# Notebook: a nanobody against an LpdD-like chaperone-like domain

The target is an LpdD-like chaperone-like domain-containing protein from Eubacteriales; the sequence used may be one domain of it.

Target sequence: MKNYMIKRQAYGYEIQACITKMPKDIHILLTGGNLPHIGAVSIFEEGREKVFVQLPEHKDGVVSQRWAKELSKLLNRQVTVNCGIHYDDLTKDQIEELVKLTEEMLKEAIKILQ

The binder is a nanobody, numbered sequentially along its chain.

Starting design: EVQLVESGGGLVQAGGSLRLSCAASGFTVSDYNMYWYRQAPGKEREWVAAITEDGNTFYADSVKGRFTISRDNSKNTVYLQMNSLKPEDTAVYYCNVDILTGGYGFEDYWGQGTQVTVSS

Predicted complex (target, then binder):
């Protein structure tokens, strides 16, 4: 079992991915912002959704689904992603930039987990 | 508009080879991970191969050593070279991509597929 950490800075706060690689699974805790709070959980295997839960008024599912889907396709493992990135008072454009930042982090995760 | 068009399927004897093509339009193939799937009659669609935007390749265990995914960025096309074909490789083969559209949403795109039939 191996652990990895990916960190970025955005809008005054840290975003991090805590990654645990197991023989048949990968677990990822994605957190960030000024008041991190888990808003979504995704479990994918071979690009297929097994579980998706998103709490009311949360959009963390965009990120949790994307990461779980892509990693489960590439790494031939069941992938579980918990996502809790929370920022007060971001504009829509800033939220889009955060999603792009998580895409950069995903590319790094793919390289690390190969 | 995003489109994926598969071609190159056909009837081939066991032990033979085929090369499938997936011509893409509406996006650049090197910007995304690209996938091949297949679906045999009465079965669920299954993952076969992937190529990442950086060019790394991945394969299902059932096809490792026999199939090769590649791409030609100048033609915006992804290929699946299938060697040492077996009757169990008989399926419709699909090209797939998951693309960022409109703000921060992701959309799954599939081609219409190309039939591969491997006779014993």
């Amino acid at each position: 079992m191996k652990n990895y950490m990916i960190k970025r800075q955005a809008y005054g706060y840290e975003i991090q991915a805590c990654i645990t690689k197991m023989p048949k699974d990968i677990h990822i805790l994605l957190t960030g912002g000024n008041l991190p709070h888990i808003g979504a959980v995704s479990i994918f295997e071979e690009g297929r959704e097994k579980v998706f839960v998103q709490l009311p008024e949360h959009k963390d599912g965009v990120v949790s689904q994307r990461w779980a889907k892509e990693l489960s396709k590439l790494l031939n493992r069941q992938v579980t992603v918990n996502c809790g990135i929370h920022y007060d008072d971001l504009t829509k454009d800033q939220i889009e930039e955060l999603v792009k930042l998580t895409e950069e982090m995903l590319k790094e995760a793919i390289k690390i987990l190969q | 508009e995003v489109q994926l068009v598969e071609s190159g399927g056909g009837l081939v004897q066991a032990g033979g080879s085929l090369r499938l093509s997936c011509a893409a339009s509406g996006f650049t193939v090197s910007d995304y991970n690209m996938y091949w799937y297949r679906q045999a009659p009465g079965k669920e669609r299954e993952w076969v191969a992937a190529i990442t935007e950086d060019g790394n390749t991945f394969y299902a265990d059932s096809v490792k050593g026999r199939f090769t995914i590649s791409r030609d960025n100048s033609k915006n096309t992804v290929y699946l070279q299938m060697n040492s074909l077996k009757p169990e490789d008989t399926a419709v083969y699909y090209c797939n991509v998951d693309i960022l559209t409109g703000g921060y949403g992701f959309e799954d795109y599939w081609g219409q597929g190309t039939q591969v039939t491997v006779s014993s």

Both the structures and the binding outcomes here are computer estimates drawn from predicted interfaces, and nothing has been measured.

The starting design sits on a mostly helical surface rich in lysine, with leucine, isoleucine and valine between the charges. In CDR1, binder Asn33 and Tyr35 hydrogen-bond to target Glu70, and Tyr35 also packs on Glu70, Lys73 and Leu74. In CDR2, binder Glu53 pairs with target Lys107, while Thr52, Asn56 and Phe58 lie near Leu74 and Gln114. In CDR3, binder Asp98 forms salt bridges with target Arg66 and Lys69, Asp108 pairs with Lys69, Tyr104 packs on Ile95, Glu96 and Val99, and Phe106 packs on Arg66 and Glu103. This design is the first baseline.

## 1. Mutant E53D, F58L, F106Y

Two CDR2 residues and one CDR3 residue of the binder change together. Affinity annotation (E53D, F58L, F106Y): predicted decline from the baseline. In the baseline, Glu53 pairs with target Lys107, Phe58 packs on Leu74 and Gln114, and Phe106 packs on Arg66 and Glu103. The mutant gets no trustworthy placement on the target, so its new contacts cannot be read. Asp53 is shorter and Leu58 has no ring, which may weaken the hold, but the three effects cannot be separated. The baseline stays.

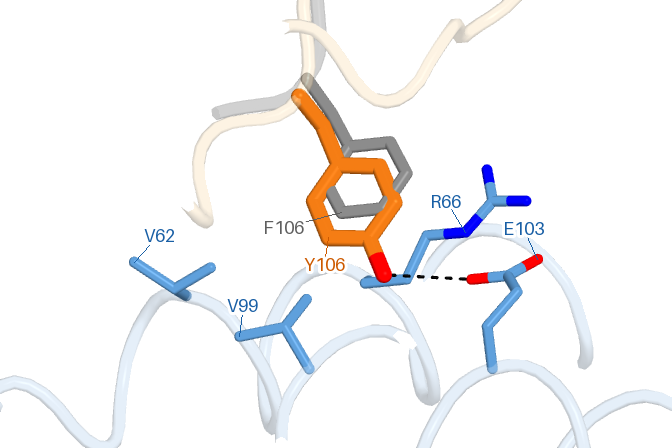
Close-up of F106Y near target Val62, Arg66, Val99 and Glu103, with the old side chain gray, the new one orange and the target's residues blue. Throughout, dashed lines are the polar contacts of just the one model drawn; the text follows the consensus of the predictions, so the two can differ.

## 2. Mutant Y35W, E53W, F58I

This mutant puts tryptophan at binder positions 35 and 53 and isoleucine at 58. If it is tested, the prediction is that it should come out about level with the baseline. Trp35 still packs on target Lys73 and Leu74 but loses Tyr35's hydrogen bond to Glu70. Trp53 gives up the salt bridge with Lys107 and packs on Lys107 and Lys111 instead. Ile58 keeps Leu74 and loses Gln114. Phe106 gains Val99, while Thr52 and Asn56 lose their packing. The added aromatic surface may roughly offset the lost polar contacts. The baseline stays.

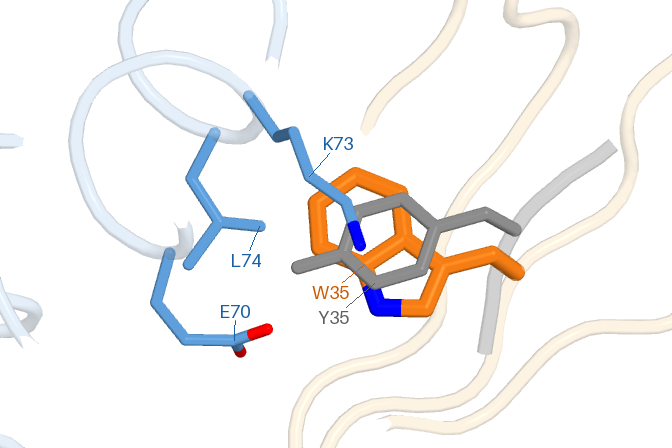
Close-up of Y35W against target Glu70, Lys73 and Leu74.

## 3. Mutant Y35F

A single substitution removes the hydroxyl from binder Tyr35 in CDR1. Under Y35F, the predicted affinity of this binder moves upward, by a plain margin. The hydrogen bond to target Glu70 disappears, yet the ring still packs on Glu70, Lys73 and Leu74. Elsewhere, Asn56 loses its packing on Gln114. Because the edit stands alone, the gain belongs to it: the greasier ring probably suits this spot better than one carrying a polar group. The mutant becomes the new baseline, with Phe35.

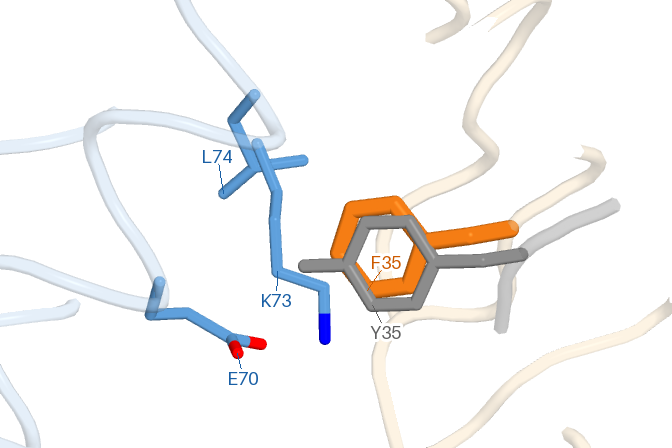
Close-up of Y35F against target Glu70, Lys73 and Leu74.

## 4. Mutant T52N, D54W, F58K

Three CDR2 residues change on the Phe35 baseline. T52N, D54W, F58K vs. the baseline (predicted binding): a large advantage to the variant. Asp54 had a salt bridge with target Lys111; Trp54 trades it for packing across Lys107, Ile110 and Lys111. Asn52 makes slight contact with Leu74, Ile110 and Gln114, where Thr52 only grazed Leu74. Lys58 leaves Leu74 and Gln114 and packs on Asn76. Binder Phe106 also gains Val62 and Val99. Trp54's broad aromatic surface is a likely contributor, though the three edits are not tested apart. All three carry forward into the new baseline.

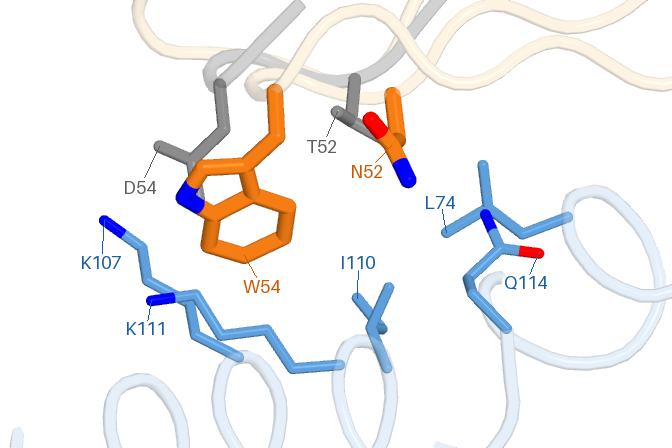
Close-up of D54W and T52N near target Leu74, Lys107, Ile110, Lys111 and Gln114.

## 5. Mutant N56Q, I99V

Here CDR2 Asn56 gains a slightly longer side chain and CDR3 Ile99 a slightly smaller one. Affinity annotation (N56Q, I99V): predicted improvement over the baseline, of plain size. The contacts do not explain it. Residue 56 only grazes target Gln114 before and after, and residue 99 has no lasting target contact in either form. Lys58 gains packing on Leu75, but Tyr37 loses Lys73, and Phe106 loses Val62 and Val99. Neither edit can be credited alone. Both carry forward, and this mutant is the new baseline.

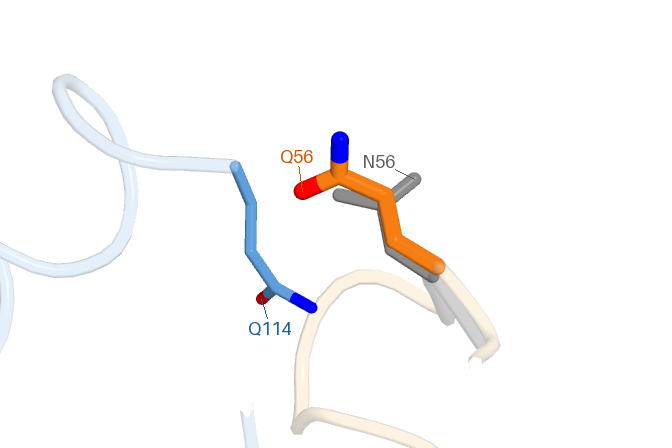
Close-up of N56Q beside target Gln114.

## 6. Mutant F35V, E53S, K58I

The substitutions shrink binder Phe35 and Glu53 and swap charged Lys58 for isoleucine. If this mutant is tested, it should come out well behind the baseline, according to the prediction. Phe35 packs on target Glu70, Lys73 and Leu74; Val35 keeps only Lys73. Ser53 has no lasting contact, so both the packing on Lys107 and the salt bridge go. Ile58 trades Asn76 for Leu74 and keeps Leu75. New contacts from Asn52 to Ile110 and from Asp108 to Lys73 do not make up the difference. The lost ring and lost charge are plausible causes, not separable here. The baseline stays.

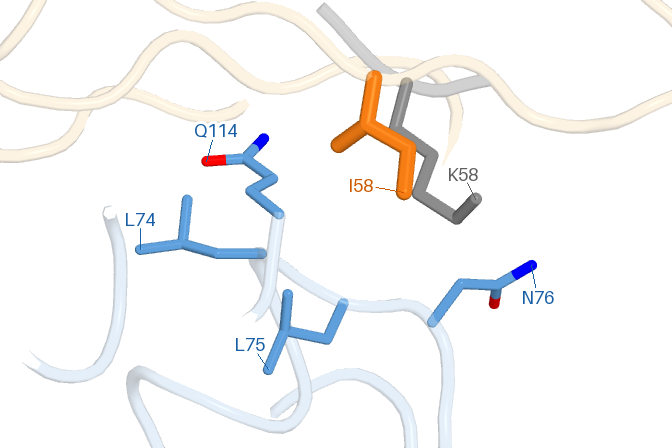
Close-up of K58I near target Leu74, Leu75, Asn76 and Gln114.

## 7. Mutant Y104K, F106L, D108Y

All three substitutions fall in CDR3. Under Y104K, F106L, D108Y, the predicted affinity of this binder moves sharply downward. In the baseline, Tyr104 packs on target Glu96 and Val99, Phe106 packs on Arg66 and Glu103, and Asp108 has a salt bridge with Lys69. The model finds no dependable pose for the mutant. Two aromatic rings and one negative charge are removed together, which plausibly costs both packing and charge pairing, but no single edit can be blamed. The baseline stays.

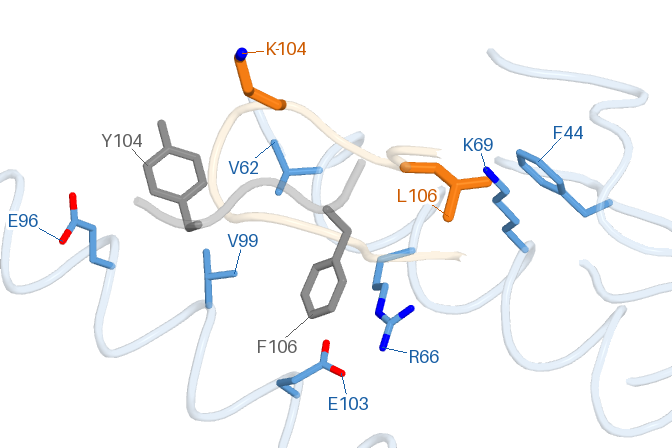
Close-up of F106L and Y104K, laid onto the earlier design's pose, near target Phe44, Val62, Arg66, Lys69, Glu96, Val99 and Glu103.

## 8. Mutant F35Y, N52T

This mutant restores tyrosine at binder position 35 and threonine at 52. F35Y, N52T vs. the baseline (predicted binding): advantage to the baseline, of plain size. Tyr35 regains the hydrogen bond to target Glu70 and keeps all of Phe35's packing. Thr52 loses Asn52's hydrogen bond to Gln114 and only grazes Leu74, although Gln56 picks up a bond to Gln114. Asn33 loses Leu74, and Trp47 loses Glu46 and Asn76. The result agrees with the gain from Y35F alone, but the share due to each edit is unknown. The baseline stays.

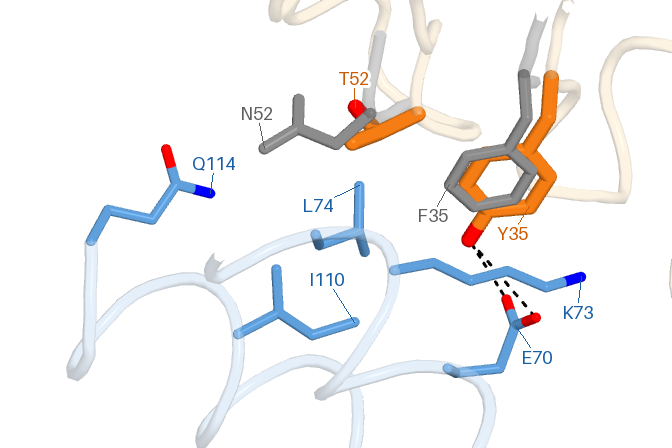
Close-up of F35Y and N52T near target Glu70, Lys73, Leu74, Ile110 and Gln114.

## 9. Mutant N52H

A lone substitution puts an imidazole ring at binder position 52. Affinity annotation (N52H): large predicted decline from the baseline. Asn52 hydrogen-bonds to target Gln114; His52 packs on Leu74 instead, while neighboring Gln56 takes up a bond to Gln114. Around it, Trp54 loses Lys107 and Lys58 loses Leu75 and Asn76. The bulkier ring probably disturbs the packing of its CDR2 neighbors. The baseline stays.

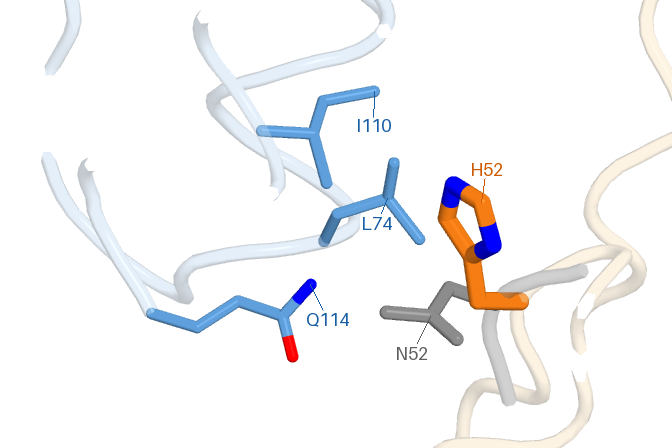
Close-up of N52H near target Leu74, Ile110 and Gln114.

## 10. Mutant D98I, G103D

In CDR3, binder Asp98 loses its charge while Gly103 gains one. If this mutant is tested, the prediction puts it far behind the baseline. Asp98 has salt bridges with target Arg66 and Lys69, though it also lies near the like-charged Glu70. Gly103 only brushes Glu96. The mutant has no reliable pose. Isoleucine cannot pair with the two positive residues, and Asp103 would bring a negative charge toward Glu96; either could contribute. The baseline stays.

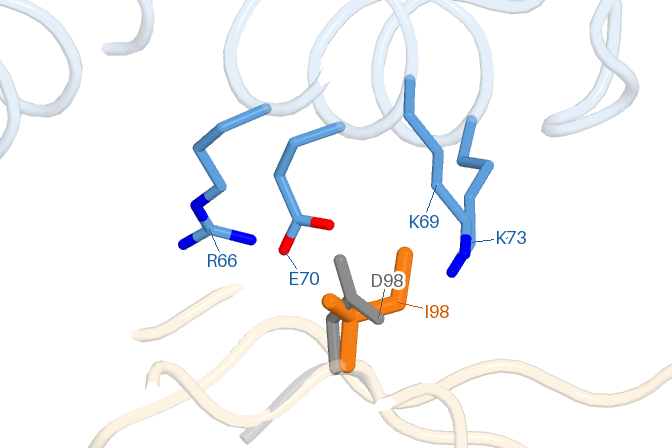
Close-up of D98I, laid onto the earlier design's pose, near target Arg66, Lys69, Glu70 and Lys73.

## 11. Mutant E53D, D98N, F106L

One CDR2 and two CDR3 residues of the binder change. Under E53D, D98N, F106L, the predicted affinity of this binder drops by a large margin. Glu53 pairs with target Lys107, Asp98 with Arg66 and Lys69, and Phe106 packs on Arg66 and Glu103. No credible pose emerges for the mutant. Asn98 is close in size to aspartate but uncharged, so lost charge pairing may matter, alongside the shorter Asp53 and ringless Leu106. The baseline stays.

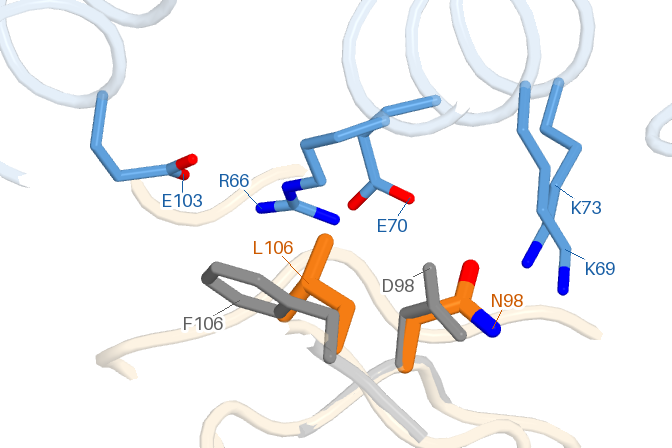
Close-up of D98N and F106L, laid onto the earlier design's pose, near target Arg66, Lys69, Glu70, Lys73 and Glu103.

## 12. Mutant N33R, W54Y

The substitutions give binder position 33 a long positive side chain and position 54 a smaller aromatic one. N33R, W54Y vs. the baseline (predicted binding): a large advantage to the baseline. Asn33 hydrogen-bonds to target Glu70 and packs on Leu74; Trp54 covers Lys107, Ile110 and Lys111. Arginine could in principle attract Glu70, but the mutant's placement is too uncertain to show it. Arg33's bulk and Tyr54's smaller surface are both possible causes. The baseline stays.

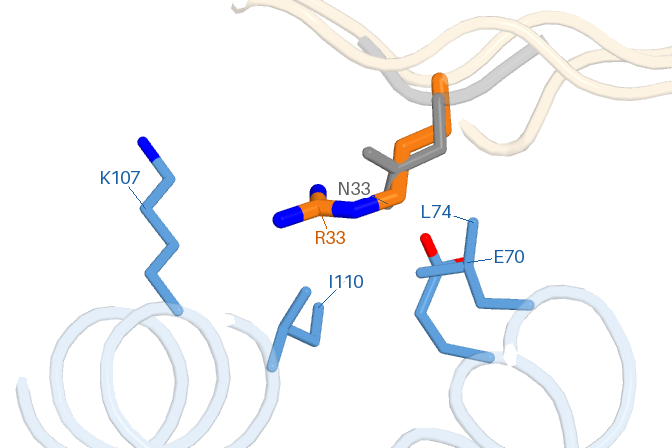
Close-up of N33R near target Glu70, Leu74, Lys107 and Ile110.

## 13. Mutant N52Q

Binder Asn52 becomes glutamine, with the same amide on a longer side chain. Affinity annotation (N52Q): large predicted decline from the baseline. Gln52 keeps the hydrogen bond to target Gln114 and adds packing on Leu74; Gln56 also gains a bond to Gln114, and Lys58 gains Leu74. Against that, Asn33 loses Leu74, and Trp47 loses Glu46 and Asn76. These changes do not clearly account for so large a drop, though the extra length may shift the neighbors. The baseline stays.

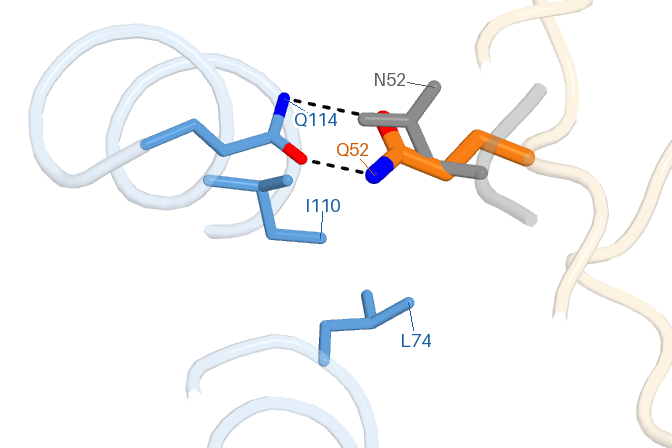
Close-up of N52Q near target Leu74, Ile110 and Gln114.

## 14. Mutant N96E, Y104S

Two CDR3 residues change: binder Asn96 gains a negative charge and Tyr104 loses its ring. If this mutant is tested, it should come out behind the baseline, by a plain predicted margin. The binder's new Glu96 replaces a hydrogen bond to target Lys73 with a salt bridge. Ser104 still packs on target Val99 but loses the target's own Glu96. The smaller serine surface may outweigh the added charge pairing, though the edits are not separated. The baseline stays.

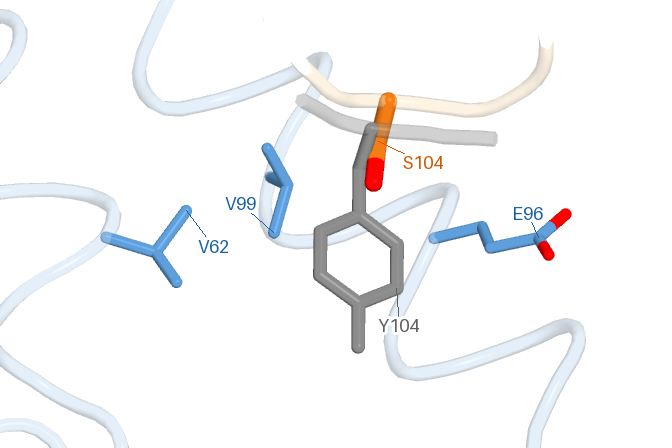
Close-up of Y104S near target Val62, Glu96 and Val99.

## 15. Mutant F35V, Y104K, D108Y

One CDR1 and two CDR3 residues of the binder change. Under F35V, Y104K, D108Y, the predicted affinity of this binder moves far downward. The edits replace Phe35, which packs on target Glu70, Lys73 and Leu74; Tyr104, which packs on Glu96 and Val99; and Asp108, which pairs with Lys69. The mutant has no pose worth reading. Loss of aromatic surface and of a negative charge may both contribute, in unknown proportion. The baseline stays.

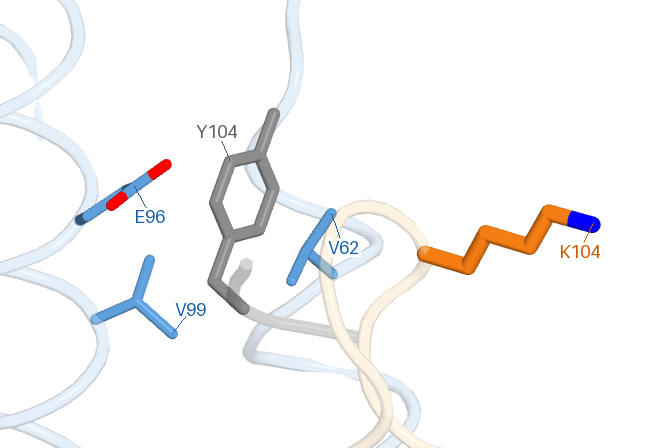
Close-up of Y104K, laid onto the earlier design's pose, near target Val62, Glu96 and Val99.

## 16. Mutant F35D

A single substitution replaces the ring at binder position 35 with a short acid. F35D vs. the baseline (predicted binding): a large advantage to the baseline. Phe35 packs on target Glu70, Lys73 and Leu74, and no convincing pose survives its loss. Aspartate offers little greasy surface for Leu74, and its charge would be unwelcome near Glu70, even with Lys73 close by. Here the decline belongs to position 35 alone. The baseline stays.

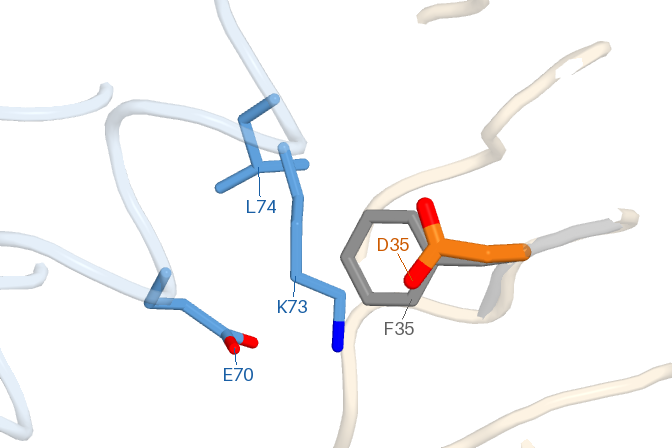
Close-up of F35D, laid onto the earlier design's pose, near target Glu70, Lys73 and Leu74.

## 17. Mutant E53D

Binder Glu53 is shortened to aspartate, with the charge unchanged. Affinity annotation (E53D): large predicted decline from the baseline. Asp53 keeps the salt bridge with target Lys107 but no longer packs on it. Nearby, Trp54 loses Lys107 and Ile110, while Asn33 gains packing on Glu70. The shorter side chain probably cannot cover Lys107 as glutamate does, so charge alone appears insufficient. The baseline stays.

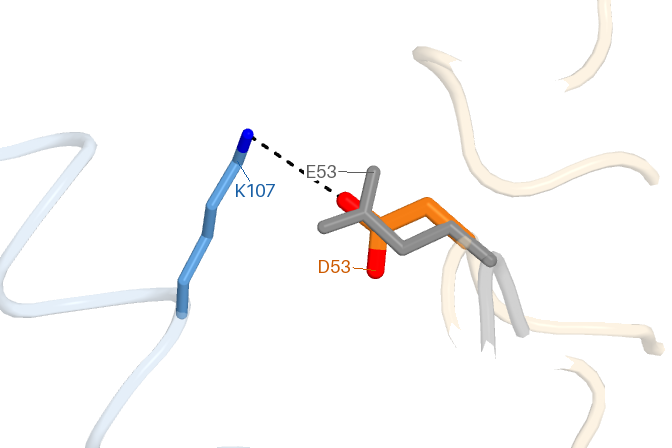
Close-up of E53D beside target Lys107.

## 18. Mutant F106L, D108P

Near the end of CDR3, binder Phe106 loses its ring and Asp108 becomes proline. If this mutant is tested, it should come out far behind the baseline, by prediction. Phe106 packs on target Arg66 and Glu103, and Asp108 has a salt bridge with Lys69. The mutant's pose cannot be trusted. Proline has no charge to offer Lys69 and also stiffens the backbone, so it may hurt in two ways; leucine's part remains unresolved. The baseline stays.

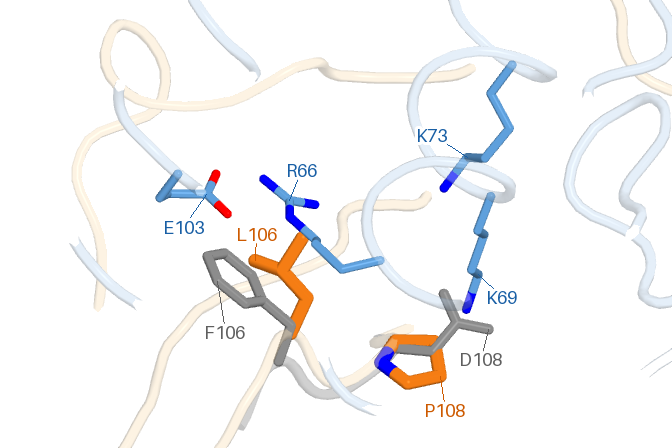
Close-up of F106L and D108P, laid onto the earlier design's pose, near target Arg66, Lys69, Lys73 and Glu103.

## 19. Mutant F35V, E53K

The substitutions shrink binder Phe35 and reverse the charge at Glu53. Under F35V, E53K, the predicted affinity of this binder falls by a large margin. Val35 keeps target Lys73 but loses Glu70 and Leu74. Lys53 now faces the like-charged Lys107 where a salt bridge stood. Asn52 loses its hydrogen bond to Gln114 and Lys58 its packing on Asn76, while Asp108 gains a salt bridge with Lys73. Repulsion at Lys107 and the smaller side chain at 35 are both likely costs. The baseline stays.

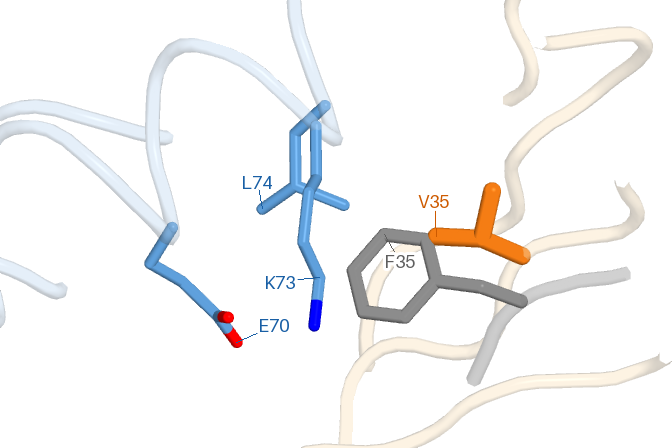
Close-up of F35V against target Glu70, Lys73 and Leu74.

## The overall best

The best design is mutant 5, which carries Y35F, T52N, D54W, N56Q, F58K and I99V. It is predicted to bind far better than the starting design, and its modelled interface is confident.

Final design: EVQLVESGGGLVQAGGSLRLSCAASGFTVSDYNMFWYRQAPGKEREWVAAINEWGQTKYADSVKGRFTISRDNSKNTVYLQMNSLKPEDTAVYYCNVDVLTGGYGFEDYWGQGTQVTVSS

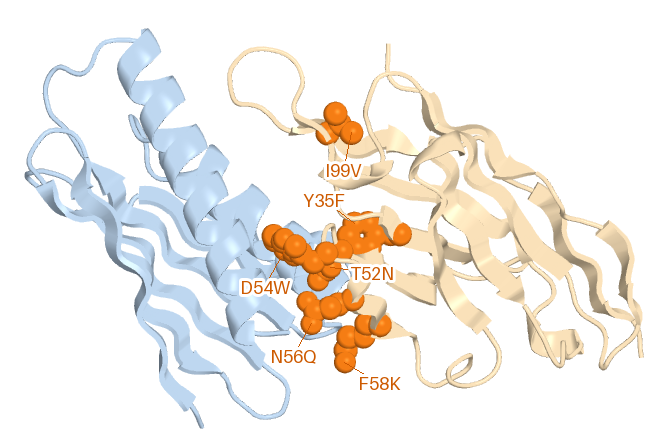
The whole final complex, with the target pale blue, the binder pale orange and the side chains that differ from the start shown as orange spheres.

## What this target wants from a binder

The predictions favor a nanobody that lays aromatic surface over the target's greasy patches and sets negative charges against its lysines and arginine.

Position 35 is the clearest case. Phenylalanine, packed on target Glu70, Lys73 and Leu74, is favored over tyrosine when tested alone, and aspartate is strongly disfavored. Valine appears only in losing combinations, so its own cost is less certain.

In CDR2, position 53 favors glutamate, which both pairs with Lys107 and packs on it. Aspartate alone keeps the charge and still falls far behind; serine and lysine also lose, but alongside other edits. Tryptophan there came out level in an earlier combination. Position 52 favors asparagine: histidine and glutamine each fail alone, and glutamine does so with its hydrogen bond to Gln114 intact, so that bond is not the whole story. Tryptophan at 54, over Lys107, Ile110 and Lys111, and lysine at 58 arrived together in a large gain, so their separate worth is unproven.

In CDR3, the predictions favor keeping Asp98 and Asp108 opposite Arg66 and Lys69, Tyr104 on Glu96 and Val99, and Phe106 on Arg66 and Glu103. Every mutant that alters them loses, but always with several edits at once, so this is a cautious lesson about the group.

What to avoid follows: a small or charged side chain at 35, a positive charge facing Lys107, and wholesale changes to the CDR3 contacts. The gain from N56Q with I99V remains unexplained, a reminder that contacts alone do not account for every prediction.